# Fitting a nanobody to single-stranded DNA-binding protein

How do you cover a greasy surface without stranding the polar groups scattered through it? That was the problem posed by this site on the single-stranded DNA-binding protein of Enterobacteriaceae. Its β-strands, bordered by helices and loops, mixed side chains that favor burial with others that need hydrogen bonds or a countercharge.

The target sequence: MAKGINRVTLVGYLGQEPKIFREAEIAVAKLSLATSEEWTDKLTGEEKKQTEWHHVTLFGKLADVAEKFLHTGSLIFVEGQLQTHRWKDQSDIERYTTEIVVKHGGTMQMLGQATGTQSELLASSPIDFDEDA

The starting nanobody: QVQLQESGGGLVQPGGSLRLSCAASGRTSNLLLMSWFRQAPGKEREFVAVAKWSGDFTFYADSVQGRFTVSRDDAKNTVYLQMNSLKPEDTAVYYCAILRTLSSGGSEQYWGQGTQVTVSA

Computed backbone of the complex, before any changes:
Amino acid sequence: MAKGINRVTLVGYLGQEPKIFREAEIAVAKLSLATSEEWTDKLTGEEKKQTEWHHVTLFGKLADVAEKFLHTGSLIFVEGQLQTHRWKDQSDIERYTTEIVVKHGGTMQMLGQATGTQSELLASSPIDFDEDA
Amino acid sequence: QVQLQESGGGLVQPGGSLRLSCAASGRTSNLLLMSWFRQAPGKEREFVAVAKWSGDFTFYADSVQGRFTVSRDDAKNTVYLQMNSLKPEDTAVYYCAILRTLSSGGSEQYWGQGTQVTVSA
């Protein structure tokens, strides 16, 4: 019996090419997705921008779509759930990665490609994608 | 299936306003997303706006943020795009799209035929 709700909705731009993995005939695509917030600081009048990077994982047919059609700068809609896994880095230190996993009941939809300003943001703030997952 | 018909386009002066409508008919259950796209002559189709069918989720392209608003009328199965402070750069054929979820766990997207918006003096 499920207890609680775990659902994430995002619209954002890919920061790098999708990374594709295939195991047991199941395709997996791992995406780096950027979402940004912009505002004007009321005290100083300065324009501010904050970018959050998200790890998104697609399976099966959606992974195939990502391989064929998604690129750095693609704008996508994603609905999935949070999932955290543990791994050890090169120094044998335990690390945690939280990702948005798109399973049955979730979805991904292509919306378009980044324009100039968003392309500059993606180029300046790439996410380091962990290959151990 | 779902049929979409856009209307409300036309010729308008810079700074003017238009309201586009997209009426959905046919199988209109399980709608997830409603989106607007546009295509100017000789250019690729580009994203304008997206909203979830339910809730307050909306997202707009930078070029239209603050000027365009998506809304819907559930009773009429109609999606609207309110376009204010129009610029010549907004001239394009505007398309609505609706994403529908399937009981099998997939989704299907449907497109309208488009409506022309022209912004010029």

All structures and binding effects here were computed, and none has been tested by experiment. Each variant was compared with the parent, the best design up to that point. Numbering runs sequentially along each chain, without an antibody scheme, and residues are the nanobody's unless marked as the target's.

## 1. Leu33 and Phe59

Together, p.Leu33Tyr in CDR1 and p.Phe59Tyr in CDR2 were predicted to impair binding severely. In the parent, Leu33 lay against target Phe77, and Phe59 covered target Val11 and Leu75. The variant could not be placed reliably, perhaps because hydroxyl groups are costly to bury on such nonpolar patches.

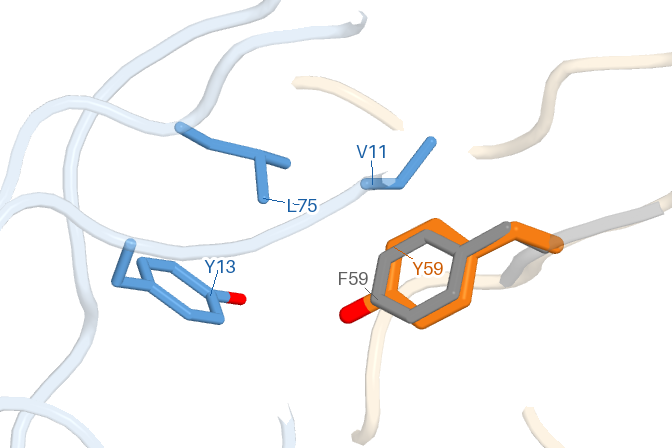
The p.Phe59Tyr substitution, overlaid on the parent's pose near target Val11, Tyr13 and Leu75, with the old side chain gray, the new orange and target residues blue. Here and below, any dashes link polar atoms that lie close in one sampled model; the description keeps to bonds found in a majority of the models.

## 2. Lys52, Phe59 and Gly105

With p.Lys52Arg and p.Phe59Gln in CDR2, plus p.Gly105Ala in CDR3, predicted affinity fell sharply. Lys52 had formed a salt bridge with target Glu79, while Gly105 only grazed the target. Arginine kept the charge, but glutamine removed a hydrophobic ring. No dependable pose emerged to separate these effects.

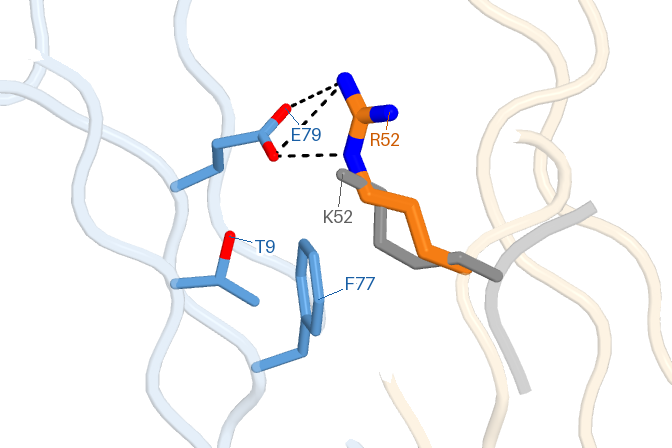
The p.Lys52Arg substitution beside target Thr9, Phe77 and Glu79.

## 3. Val50, Lys52 and Phe57

The CDR2 combination p.Val50Ile, p.Lys52His and p.Phe57Ile was computed to be highly unfavorable. His52 met target Phe77 but offered target Glu79 a hydrogen bond in place of the salt bridge. Phe57 had spanned target Thr9, Val11 and Phe77, whereas Ile57 found no lasting contact. Ile50, like valine, only brushed the surface.

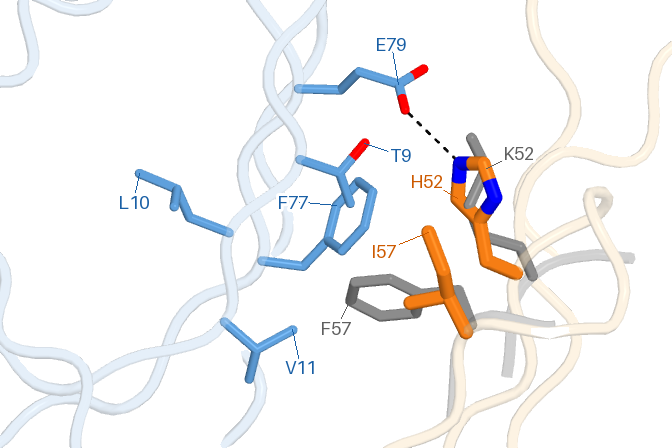
The p.Lys52His and p.Phe57Ile substitutions near target Thr9, Val11, Phe77 and Glu79.

## 4. Leu32, Phe57 and Phe59

Combining p.Leu32Tyr in CDR1 with p.Phe57Tyr and p.Phe59Asn greatly decreased predicted affinity. Leu32 had been marginal, but both phenylalanines had rested on target Val11. Making them more polar may have weakened that packing, although the pose was too uncertain to tell.

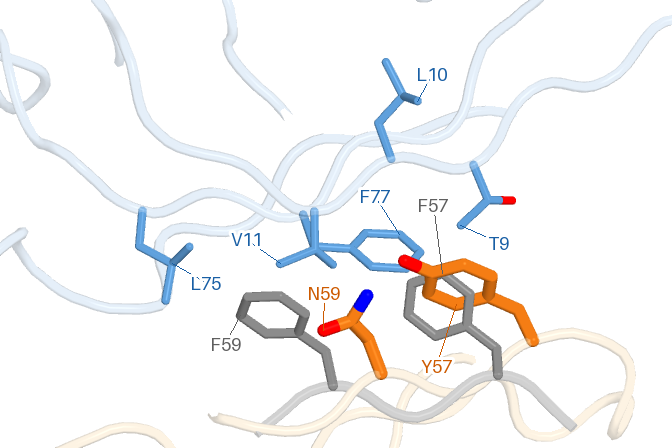
The p.Phe57Tyr and p.Phe59Asn substitutions near target Thr9, Val11, Leu75 and Phe77.

## 5. Leu33, Phe57 and Gly105

Next came p.Leu33Lys, p.Phe57Leu and p.Gly105Lys, which were predicted to impair binding badly. Leu33 and Phe57 had both touched target Phe77, and the variant yielded no trustworthy pose. A charge beside that ring was one plausible liability.

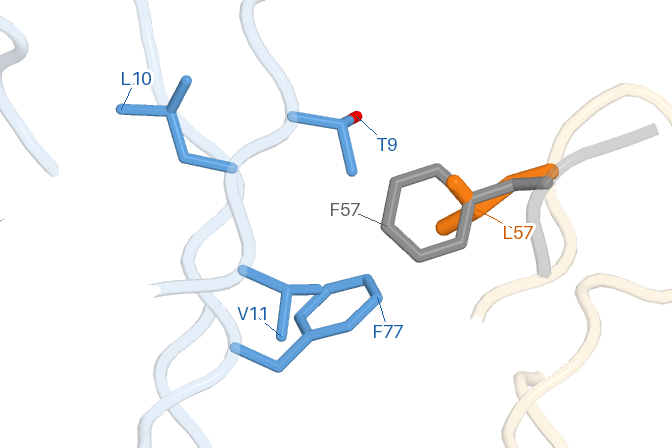
The p.Phe57Leu substitution near target Thr9, Val11 and Phe77.

## 6. Phe57, Phe59 and Leu99

Predicted affinity dropped steeply with p.Phe57Arg, p.Phe59Gly and, in CDR3, p.Leu99Gly. These substitutions removed both rings over target Val11 and the leucine against target Gln109. The variant had no well-defined placement, probably reflecting the loss of so much nonpolar surface.

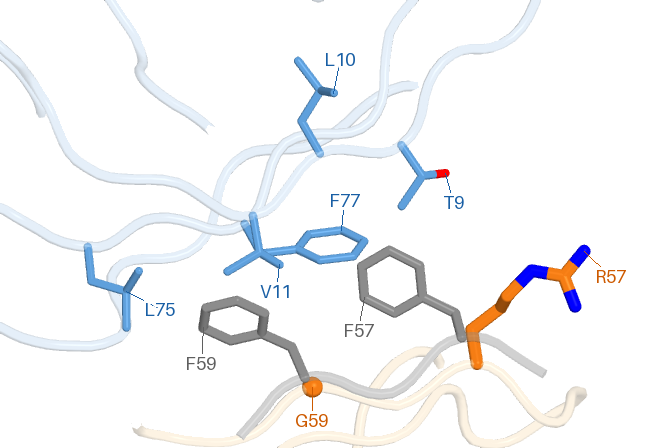
The p.Phe57Arg and p.Phe59Gly substitutions, overlaid on the parent's pose near target Val11, Leu75 and Phe77.

## 7. Phe57 and Ser107

Pairing p.Phe57Ile with p.Ser107Thr in CDR3 was predicted to improve binding, and this variant became the parent. Ile57 kept only target Thr9 among the ring's former partners, while Thr107, like serine, just grazed target Thr107. Elsewhere, Leu33 gained packing against target Gln109, and Val50 against target Leu111.

The smaller side chain may have let its neighbors settle closer. But the same isoleucine had appeared in variant 3, so its value seemed to depend on its company.

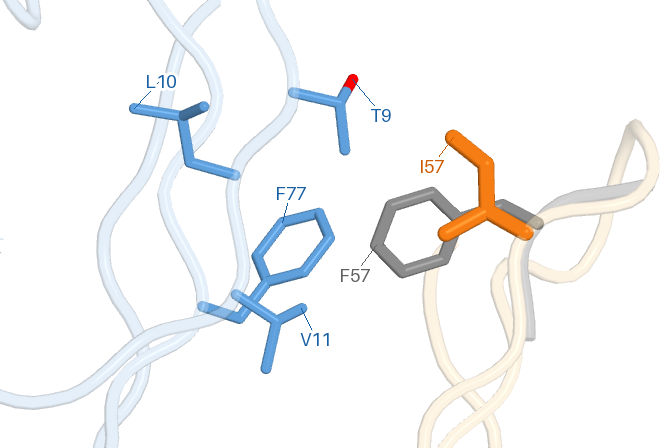
The p.Phe57Ile substitution near target Thr9, Val11 and Phe77.

## 8. Leu32 and Lys52

The pair p.Leu32Gly and p.Lys52Tyr was computed to be strongly unfavorable. Leu32 had made only glancing contacts, whereas Lys52 had supplied the countercharge to target Glu79. No reliable pose remained, and losing that salt bridge seemed the likelier cause.

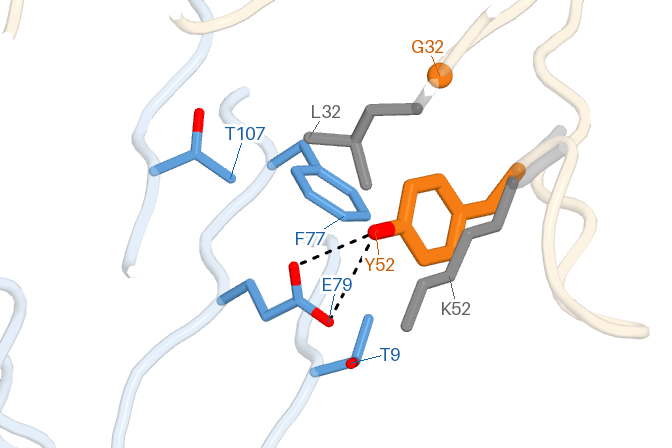
The p.Lys52Tyr and p.Leu32Gly substitutions near target Phe77, Glu79 and Thr107.

## 9. Leu32, Phe59 and Glu108

With p.Leu32Lys, p.Phe59Trp and, in CDR3, p.Glu108Tyr, predicted affinity increased, and all three were carried forward. Lys32 turned a glancing contact with target Thr107 into packing and a hydrogen bond. Trp59 kept target Val11 and Leu75 covered with a broader ring. Tyr108 lay against target Gln109 and Leu111, where glutamate had held nothing steadily.

The pose shifted too. The backbone of Gly106 now hydrogen-bonded to target Gln109 and to the backbone of target Met108 and Met110. Meanwhile, Leu99 lost its packing on target Gln109, and the nanobody's own Gln109 lost its hydrogen bond to that residue. Engaging the strand's backbone may have outweighed those losses, though no single substitution could be credited.

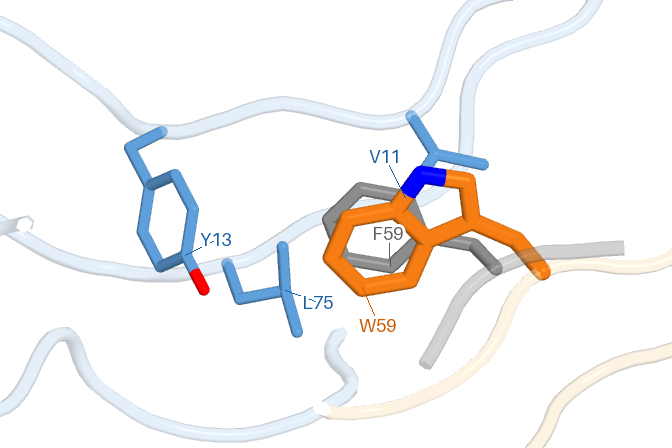
The p.Phe59Trp substitution beside target Val11, Tyr13 and Leu75.

## 10. Ile57, Trp59 and Thr107

A large decrease in predicted affinity followed p.Ile57Leu, p.Trp59Met and p.Thr107Asn. Ile57 had touched target Thr9, Trp59 had covered target Val11 and Leu75, and Thr107 had been peripheral. The variant's placement was unresolved, but flexible methionine may have been a poor stand-in for a flat ring.

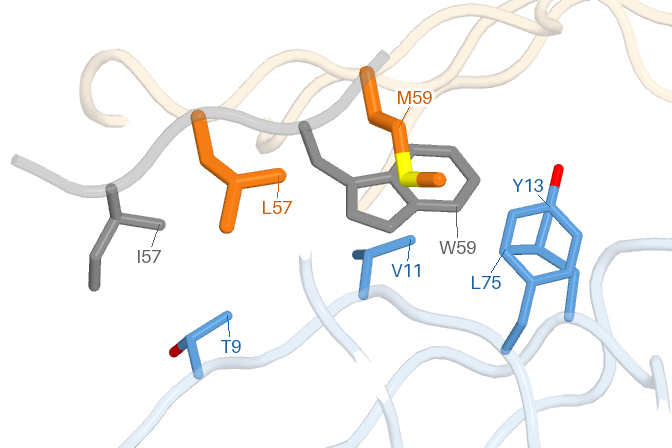
The p.Trp59Met and p.Ile57Leu substitutions near target Thr9, Val11 and Leu75.

## 11. Trp59 and Tyr108

Introducing p.Trp59Phe with p.Tyr108Gln was predicted to impair binding. The nanobody took a different pose, in which Phe59 still covered target Val11 and Leu75, but Gln108 kept none of tyrosine's packing on target Gln109 and Leu111. That suggested a role for the ring at 108, although the smaller ring at 59 may also have mattered.

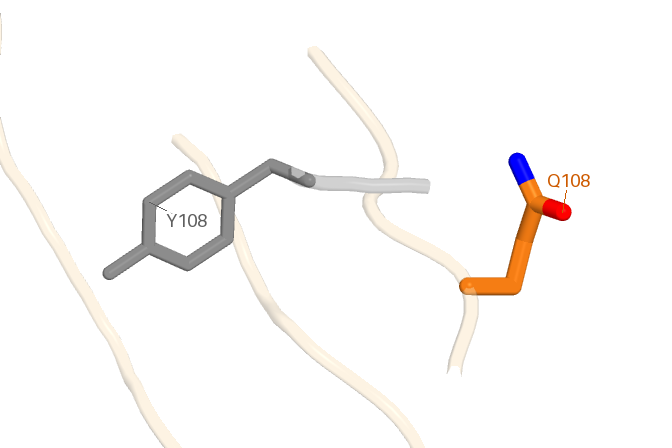
The p.Tyr108Gln substitution, with the parent overlaid on the new pose and no target residue near enough to draw.

## 12. Lys32, Gly105 and Thr107

The set p.Lys32Tyr, p.Gly105Ile and p.Thr107Asp was computed to be unfavorable. Tyr32 exchanged lysine's hydrogen bond with target Thr107 for one with target Glu79 and added packing on target Phe77. Ile105 and Asp107 made only slight contact.

As the pose shifted, Leu102 and Ser104 gained packing, but Gly106 lost its backbone bond to target Met108, and Lys52 approached the like-charged target Arg7. Those costs may have exceeded the gains.

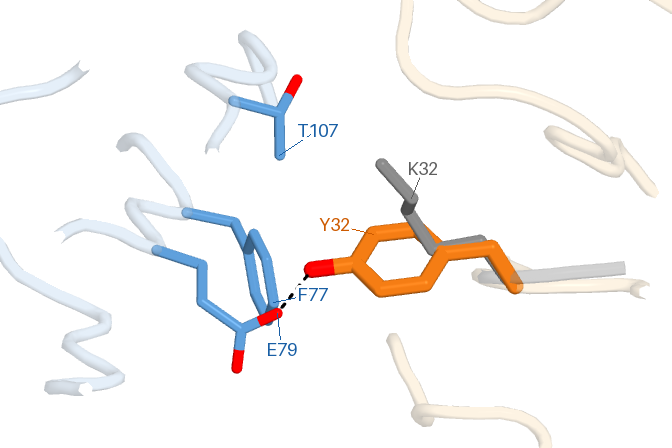
The p.Lys32Tyr substitution near target Phe77, Glu79 and Thr107, with the parent overlaid on the new pose.

## 13. Leu33, Trp59 and Leu99

Together, p.Leu33Tyr, p.Trp59Gln and p.Leu99Val lowered predicted affinity drastically. Leu33 had bridged target Phe77 and Gln109, while Leu99 was by now marginal. No credible pose was found. As in earlier variants, a bulkier residue at 33 or a polar one at 59 could have disturbed the hydrophobic center.

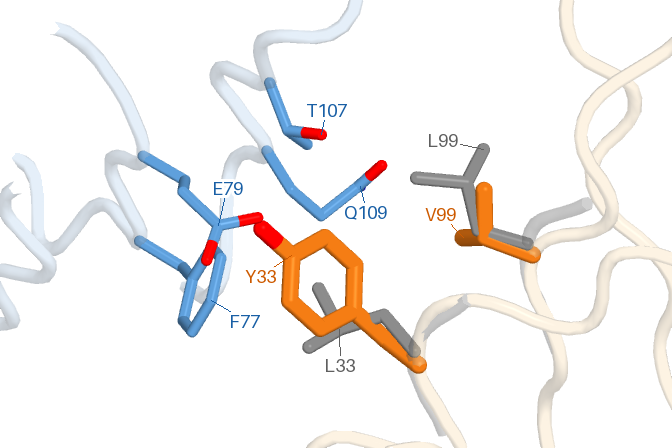
The p.Leu33Tyr and p.Leu99Val substitutions, overlaid on the parent's pose near target Phe77, Thr107 and Gln109.

## 14. Leu33, Val50 and Ser104

Binding was predicted to suffer greatly from p.Leu33Val, p.Val50Ile and, in CDR3, p.Ser104Gln. In a different pose, the shorter Val33 kept target Phe77 but lost target Gln109. Ile50 added target Phe77 to its contact with target Leu111, and Gln104 lost serine's light touch on target Leu62. These modest changes did not readily explain so large an effect.

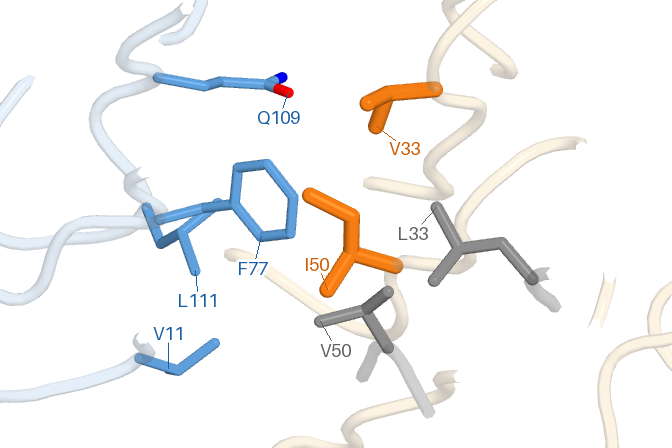
The p.Val50Ile and p.Leu33Val substitutions near target Phe77, Gln109 and Leu111.

## 15. Ile57, Thr107 and Tyr108

The trio p.Ile57Phe, p.Thr107Phe and p.Tyr108Lys was computed to be very unfavorable. Phe57 regained target Val11 and Phe77. Phe107 met target Gly106 and Thr107 and formed a backbone bond with target Phe129, while Lys108 left target Gln109 and Leu111 for a salt bridge with target Asp128. The pose was different, and these contacts with the target's tail apparently could not replace the parent's arrangement.

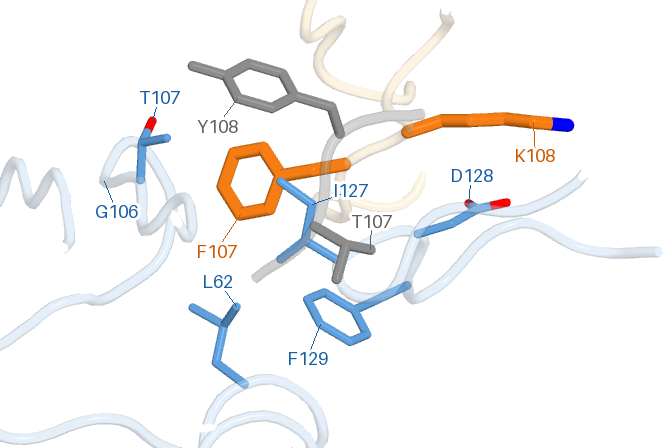
The p.Thr107Phe and p.Tyr108Lys substitutions near target Thr107, Asp128 and Phe129, with the parent overlaid on the new pose.

## 16. Met34, Leu102 and Thr107

Combining p.Met34Val in CDR1 with p.Leu102Ser and p.Thr107Gln in CDR3 was predicted to improve binding, and all three were kept. Positions 34 and 102 made no stable contact before or after. Where threonine had only skimmed the surface, Gln107 packed against target Phe69 and Met110, while the pose shifted and Tyr108 released target Leu111. Glutamine's reach may have helped, though the other substitutions could have acted indirectly.

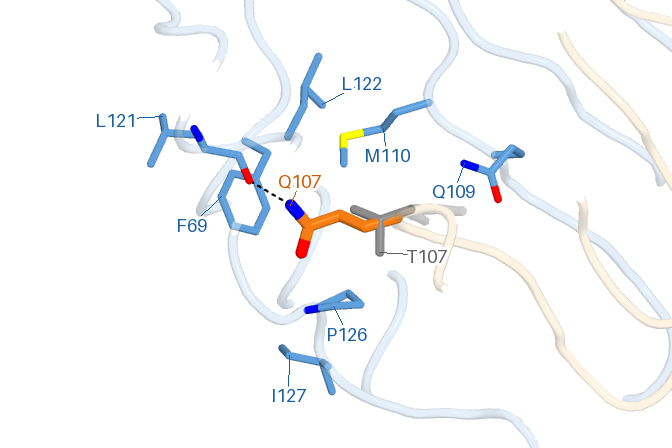
The p.Thr107Gln substitution near target Phe69, Gln109 and Met110, with the parent overlaid on the new pose.

## What this target wants

Variant 16 was the best design, with a confidently modeled interface and predicted affinity far above the starting nanobody's.

Its sequence: QVQLQESGGGLVQPGGSLRLSCAASGRTSNLKLVSWFRQAPGKEREFVAVAKWSGDITWYADSVQGRFTVSRDDAKNTVYLQMNSLKPEDTAVYYCAILRTSSSGGQYQYWGQGTQVTVSA

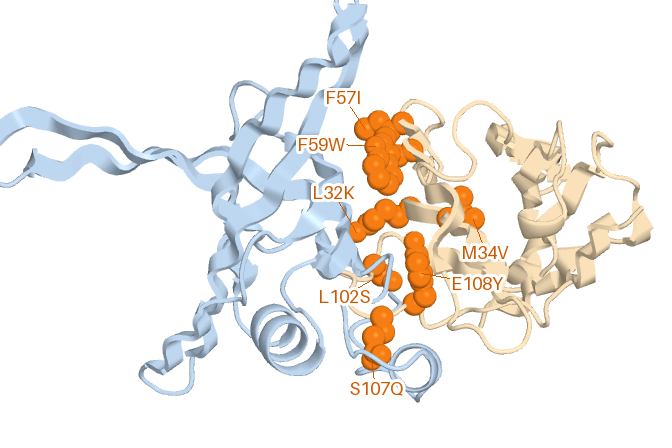
The final complex, with the target pale blue, the nanobody pale orange and side chains that differ from the start as orange spheres.

The predictions favored a hydrophobic center: a large aromatic at 59 over target Val11 and Leu75, leucine at 33 against target Phe77, and compact Ile57 on target Thr9. Val50 and framework Phe37 and Phe47 gathered around target Leu111. Beside this center, they favored Lys52 paired with target Glu79, and Lys32 hydrogen-bonded to target Thr107.

In CDR3, the favored arrangement bonded the backbones of Ser104 and Gly106 to the target strand from Met108 to Met110. Gln107 reached target Phe69 and Met110, and aromatic Tyr108 rested on target Gln109.

Since substitutions always came in groups, the cautions remained inferences. The predictions argued against polar or nonaromatic residues at 59, replacing Leu33 or Lys52, enlarging Val50 or Gly105, and giving up the ring at 108.